Shaping a minibinder against a Roadblock/LAMTOR2 domain protein

A glycine sits in a strikingly polar loop of this target, with two histidines before it and a glutamine and an arginine after. The target is a Roadblock/LAMTOR2 domain-containing protein from a Thiotrichaceae bacterium, possibly just one domain of it, and the binder is a 91-residue minibinder.

Target sequence: MDVTSEIVDKVTHQHHGQRAPDEVIAQILSALNGLKNDSDDIVAAIVTSSDGLPWAQVLPDNFDVKRFSAMSSAILALSITMAREAGRGDTKNLMVEADNGNIYVLQAGPTLLLTVFTKATTNMGLTLAHTRGAAEQIDQIKINYDATQS

Starting binder: REYLSENAEVLEEISFEYEDYDASAVLVRDGDDLKVYLVVNGKEKLLAEADLNDPDAEAEIFQVGDNVYAYVSNDGEEYLYNLKGFRRFRR

This is the structural model for those sequences.
Amino acid sequence: MDVTSEIVDKVTHQHHGQRAPDEVIAQILSALNGLKNDSDDIVAAIVTSSDGLPWAQVLPDNFDVKRFSAMSSAILALSITMAREAGRGDTKNLMVEADNGNIYVLQAGPTLLLTVFTKATTNMGLTLAHTRGAAEQIDQIKINYDATQS
Amino acid sequence: REYLSENAEVLEEISFEYEDYDASAVLVRDGDDLKVYLVVNGKEKLLAEADLNDPDAEAEIFQVGDNVYAYVSNDGEEYLYNLKGFRRFRR
């Protein structure tokens, strides 16, 4: 087997795609709309699978959801590794502070993550609290759905 | 590109380095198919494809930092491959 075939076999055996259930997507969209309505500082939100696939989003028109979903998954994975290697334990959240706003990345249960993009705001604690509440709501949506599939 | 049919159209190509090899991801429209090829040292292999007669068919390649990704949606399934072999996180 040549090198190209070995790489393809390796990559395709490591990943198994799954389509997000429409029912779950609809409920997650409702949660994201609620989050945006509750916080004027949130400009965009994405729910992503642990593999980096976007499940639901509320985004401005020219946001590249596939790229940002892949980035969110990758940066959270690295952050989790760093926290564990440094003996800090489990990661609670990740925040990127930037000149024109912040990015929060939170786990929403074991299989999903929530990324929010904010304006530059002085009340980061309140925005994080709203975001954490939404992540817990999304986790519960997935838990309820999974219970109907067993 | 000798592995492509006469009517195939290259939509996008991303060159990258895999270990000591020169590699590229190539997104192609070949008739009713979207195809993603991996090419390493001039040897091609089909990575994934989507049938455009399927209403959810989609394929895209993109680079984020040092990682190169292929996304494919087809027949009710979605896949995201990291061609650099970088595994996604899990709990």

All structures here are predicted, and the binding outcomes are computed from them, not measured. Each variant is compared with the parent sequence, meaning the best design so far. Swapped residues always belong to the binder, and the residues they contact belong to the target.

The first variant changes Glu58 to Tyr, Phe62 to Glu and Gln63 to Met, all in strand 5. The starting binder has no reliable docked position, so their contacts are unknown. The set is likely detrimental to binding and is dropped. The variant is no more clearly placed, so contacts offer no explanation.

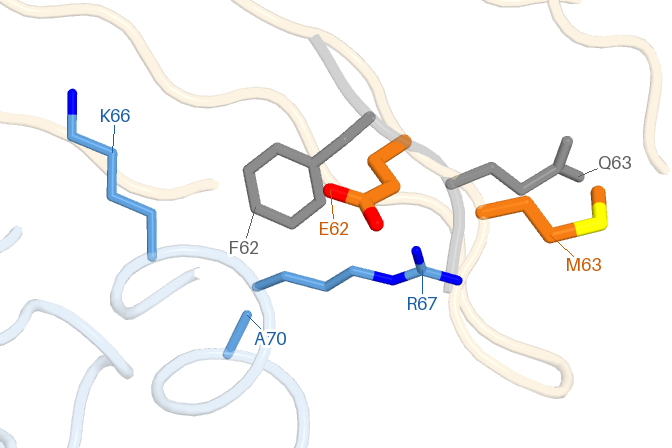
Phe62 to Glu and Gln63 to Met, with old side chains in gray, new ones in orange, and target Lys66, Arg67 and Ala70 in blue. Only one of the repeated predictions is pictured each time, with dashes for its possible hydrogen bonds; the description keeps to bonds found in a majority of the models.

Arg88 to Met removes a positive charge from a loop with no assignable partner. The swap is predicted to preserve affinity. Docking remains uncertain, and the parent sequence stands.

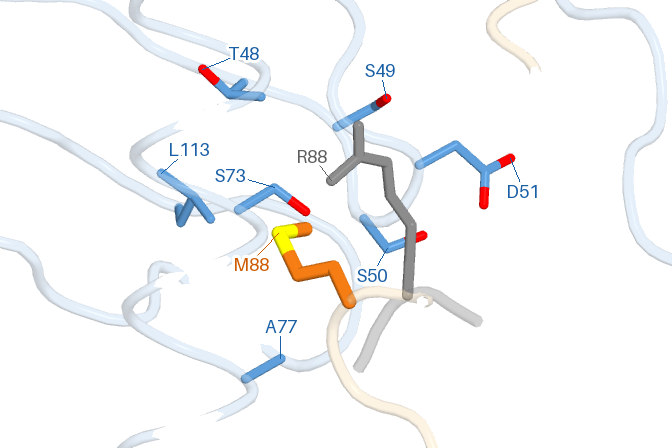
Arg88 to Met, shown with target residues including Ser50, Asp51 and Ser73.

Next come Val40 to Glu in strand 3, Tyr69 to Arg in strand 6 and Phe89 to Met in a loop, again without known contacts. The binder is now expected to bind less readily. There is no trustworthy interface to tell us why, and the swaps are discarded.

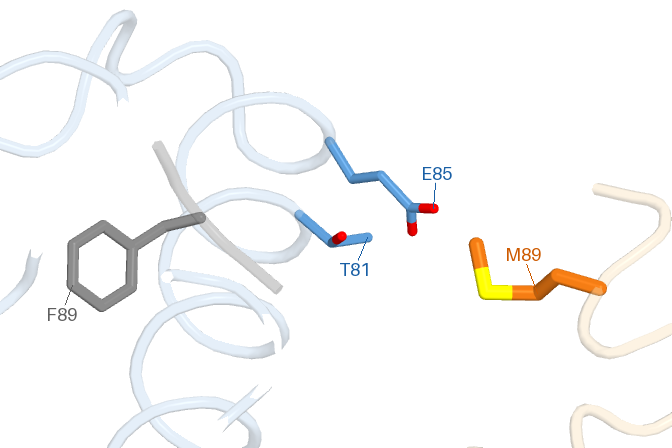
Phe89 to Met with target Thr81 and Glu85, the old binder overlaid on the new pose.

Lys43 to Leu makes a charged position in strand 4 of the still unplaced binder hydrophobic. When it is introduced, predicted binding declines. The placement stays unresolved, and the lysine is kept.

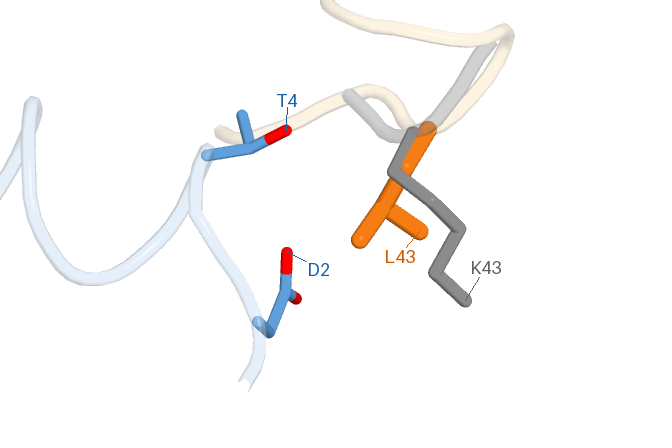
Lys43 to Leu, shown with target Asp2 and Thr4.

Another variant combines Asp56 to Asn in a loop with Glu77 to Leu and Glu78 to Asp in strand 7, none having an established partner. It is modelled as a far stronger binder and becomes the parent sequence. The binder now docks convincingly. Leu77 rests against target Gly17 and Gln18, while Asp78 pairs backbone to backbone with Gln18 and leans on Leu53. Asn56 makes no consistent contact. Strand 7 probably anchors the complex by lying along the target loop, though no single swap can take the credit.

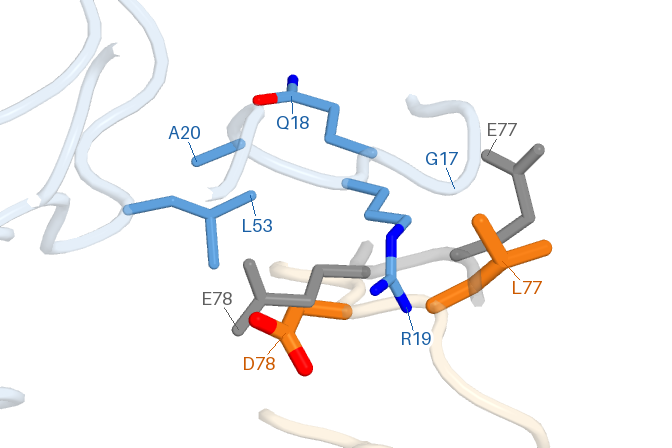
Glu77 to Leu and Glu78 to Asp, shown with target Gly17, Gln18, Arg19 and Leu53.

Leu47 to Ile, Tyr79 to Met and Leu83 to Val follow. Leu47 in strand 4 touches target Val8, Tyr79 in strand 7 lies against His16 and Gly17, and the loop residue Leu83 grazes Val11. The combination is likely very detrimental to binding and is rejected. The defined pose disappears, perhaps because several packing surfaces change shape at once.

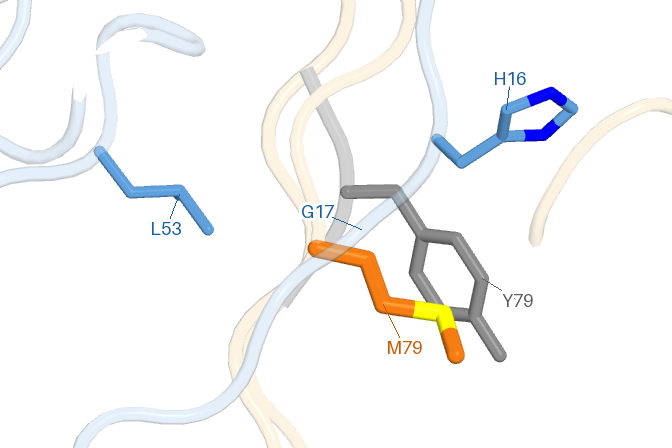
Tyr79 to Met, shown with target His16, Gly17 and Leu53.

Gln63 to Glu is paired with Tyr79 to Phe. Gln63 makes a backbone hydrogen bond with target Arg67, and Tyr79 still covers His16 and Gly17. The pair is predicted to lower affinity and is not kept. Both new residues retain those contacts, so the cause is unclear. The added charge or the missing hydroxyl could be responsible.

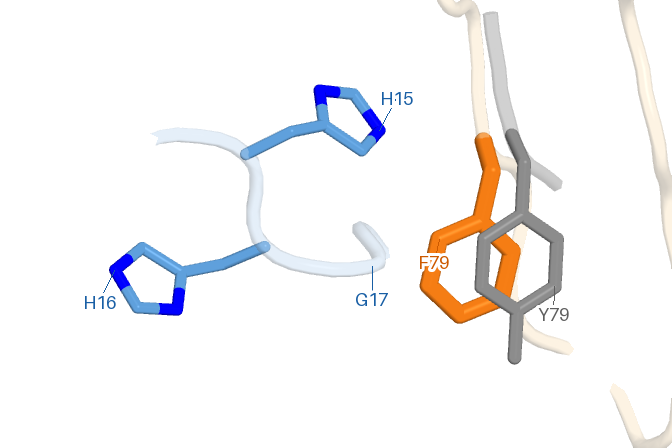
Tyr79 to Phe, shown with target His15, His16 and Gly17.

Leu77 to Gly, Tyr79 to Phe and Leu80 to Phe all fall in strand 7. The first two positions cover target His16 through Gln18, while Leu80 makes a backbone hydrogen bond with His15 and nestles against Gly52 and Leu53. The binder is now expected to bind far less readily, and the parent sequence stands. Docking becomes uncertain. Glycine may loosen the strand, and a ring at position 80 may crowd the target.

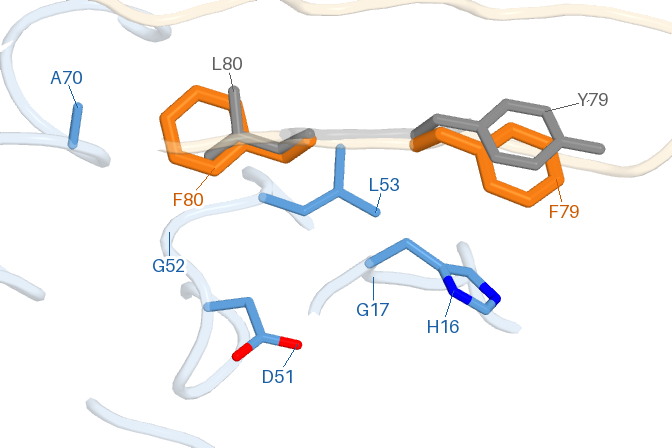
Leu80 to Phe and Tyr79 to Phe, shown with target His16, Gly17, Gly52 and Leu53.

Phe86 to Arg replaces a loop aromatic that rests on target His15. With this swap, predicted binding improves, and it is carried forward. Arg86 has no persistent partner in this model, so contacts do not explain the gain. A polar side chain may simply suit this loop better.

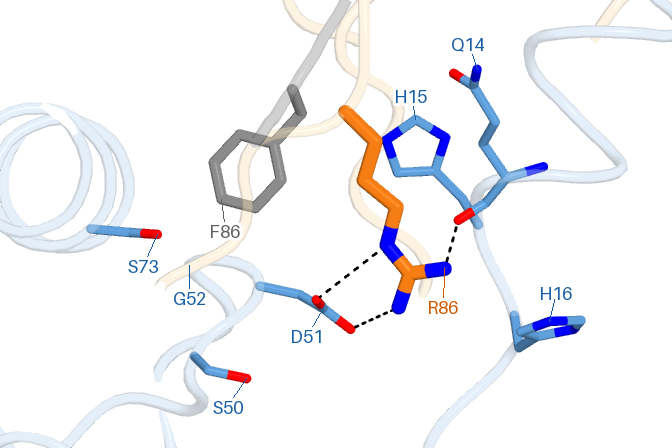
Phe86 to Arg, shown with target residues including Gln14, His15 and Asp51.

The next variant carries Tyr69 to Phe, Leu77 to Pro and Arg91 to Ser. Tyr69 touches target Ala70, Leu77 lies on Gly17 and Gln18, and the terminal Arg91 has no regular partner. It is modelled as a much weaker binder and is dropped. No reliable pose survives. Proline, which lacks an amide hydrogen and distorts strands, is a plausible cause but is not tested alone.

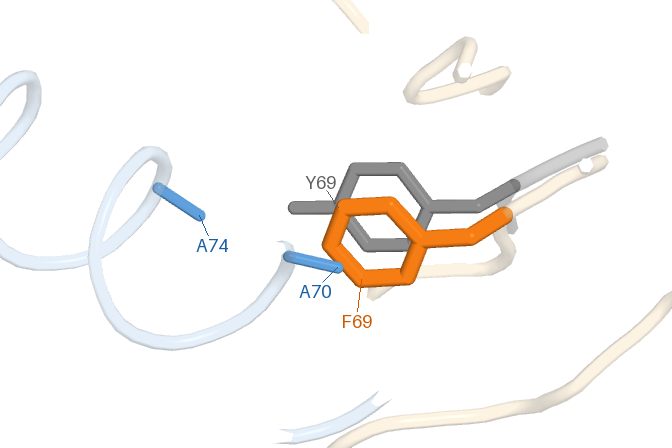
Tyr69 to Phe, shown with target Ala70 and Ala74.

Asn82 to Asp adds a charge in strand 7, where the asparagine only brushes target Val11 and His15. It is likely neutral for binding, and the asparagine stays. Asp82 makes a backbone hydrogen bond with His15, which apparently brings little net benefit.

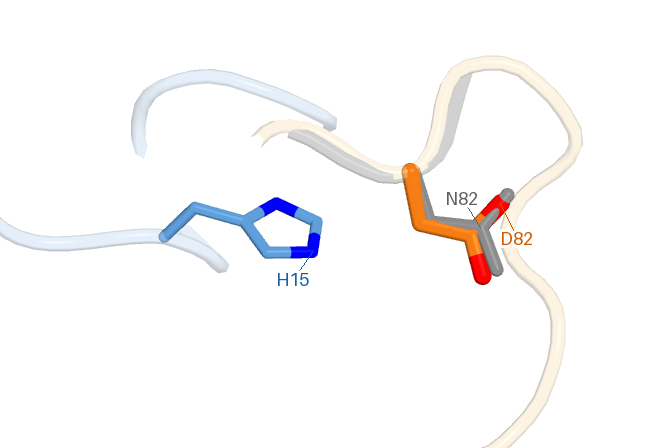
Asn82 to Asp, shown with target His15.

Val64 to Ala comes with Gly65 to Phe, where strand 5 runs into a loop. Val64 touches target Arg67 and Met71, while Gly65 has no lasting contact. The pair is predicted to enhance affinity and joins the parent sequence. Ala64 keeps Met71, and Phe65 spreads over Met71, Ala74 and Ile75. The ring probably buries this hydrophobic helix face, and the smaller alanine may give it room.

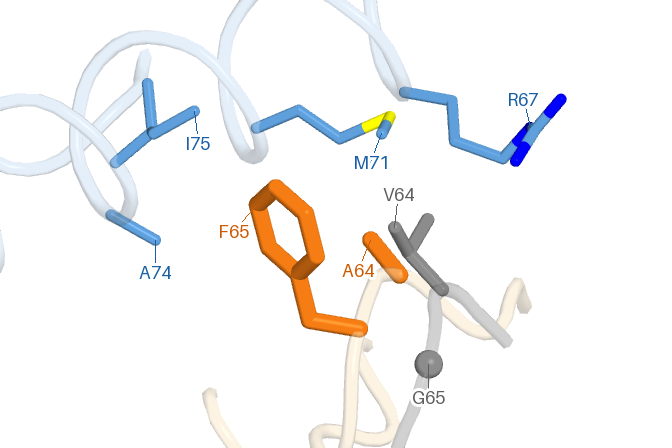
Val64 to Ala and Gly65 to Phe, shown with target Arg67, Met71, Ala74 and Ile75.

Leu38 to Tyr, Glu60 to Ile and Tyr79 to Thr span the interface. Leu38 in strand 3 meets target Thr4, Ile7 and Val8. Glu60 in strand 5 forms a salt bridge with Lys66 but sits near the like-charged Asp64, and Tyr79 lies on His16 and Gly17. The binder is now expected to bind more readily, and all three are kept. Tyr38 covers Ile7 and Val8, Ile60 leans on Lys66, and Thr79 touches His15 and His16 while hydrogen bonding to the Gly17 backbone. Elsewhere, binder Leu80 gains target Ala70 and binder Lys45 loses target Thr4. Relieved repulsion and the threonine's hydrogen bond may both contribute.

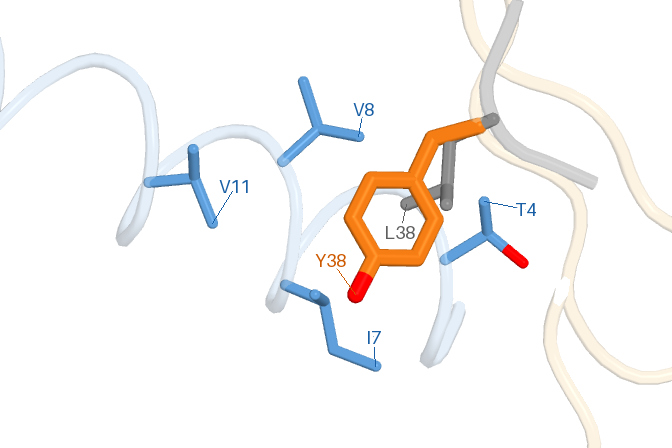
Leu38 to Tyr, shown with target Thr4, Ile7, Val8 and Val11.

Ile60 to Asp is tried with Arg88 to Ser. Ile60 rests on target Lys66, and Arg88 has no fixed partner. When both are introduced, predicted binding declines, so neither is kept. Asp60 hardly reaches Lys66, and binder Lys43 loses target Asp2. Ser88 picks up Ser50, binder Phe89 meets target Ser50 and Leu76, and binder Leu80 gains a backbone hydrogen bond with His15. These additions may not offset the poorer packing and the return of an acid near target Asp64.

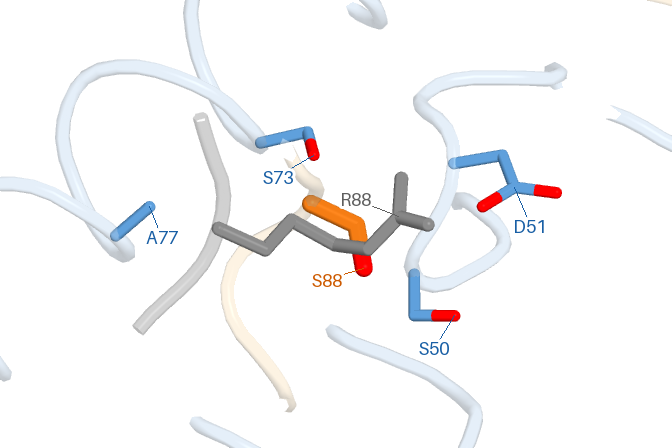
Arg88 to Ser, shown with target Ser50, Asp51, Ser73 and Ala77.

Glu19 to Asn, Glu58 to Ile and Leu77 to Val make up another variant. The loop residue Glu19 skims target Lys10, Glu58 forms a salt bridge with Lys66, and Leu77 spans Gly17 through Arg19. This is modelled as a far weaker binder and is rejected. The pose is no longer dependable, possibly because the salt bridge is removed and the side chain at 77 shortened together.

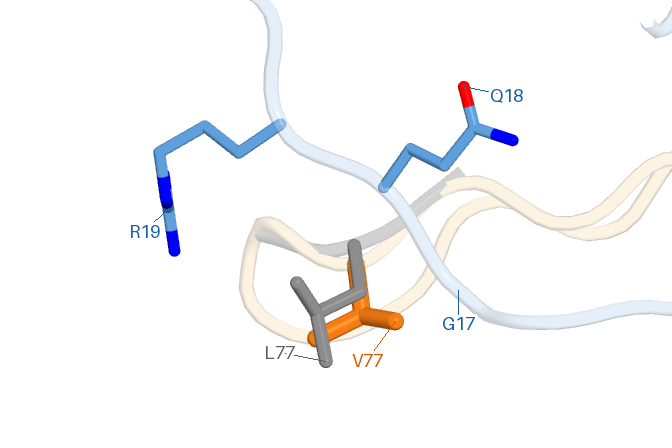
Leu77 to Val with target Gly17, Gln18 and Arg19, the variant overlaid on the earlier design's pose.

The best design overall carries Leu38 to Tyr, Asp56 to Asn, Glu60 to Ile, Val64 to Ala, Gly65 to Phe, Glu77 to Leu, Glu78 to Asp, Tyr79 to Thr and Phe86 to Arg. It has a confidently modelled interface and is predicted to bind far better than the start.

Final binder: REYLSENAEVLEEISFEYEDYDASAVLVRDGDDLKVYYVVNGKEKLLAEADLNDPNAEAIIFQAFDNVYAYVSNDGLDTLYNLKGRRRFRR

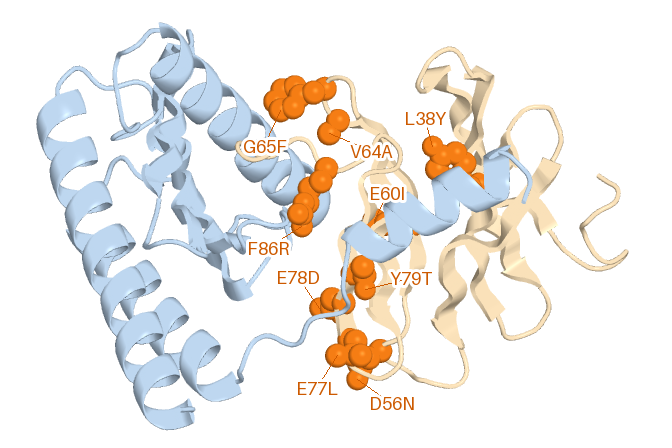
The final complex, with the target pale blue, the binder pale orange and side chains that differ from the start as orange spheres.

The predictions favor a binder strand laid along target His15 to Arg19, with leucine at 77, aspartate at 78 pairing through its backbone, a small hydroxyl side chain at 79, and leucine at 80 against target Gly52, Leu53 and Ala70. They favor aromatics on the helices: binder Phe65 over target Met71, Ala74 and Ile75, binder Phe62 and Tyr69 by target Ala70, and binder Tyr38 on target Ile7 and Val8. Target Lys66 appears best served by an acid at 58 and a hydrophobic side chain at 60. In the single swaps, lysine is preferred to leucine at 43, and arginine to phenylalanine at 86. The models argue against an acid at 60, methionine or phenylalanine at 79, and glycine, proline or valine at 77, though each of those was tested only alongside other swaps.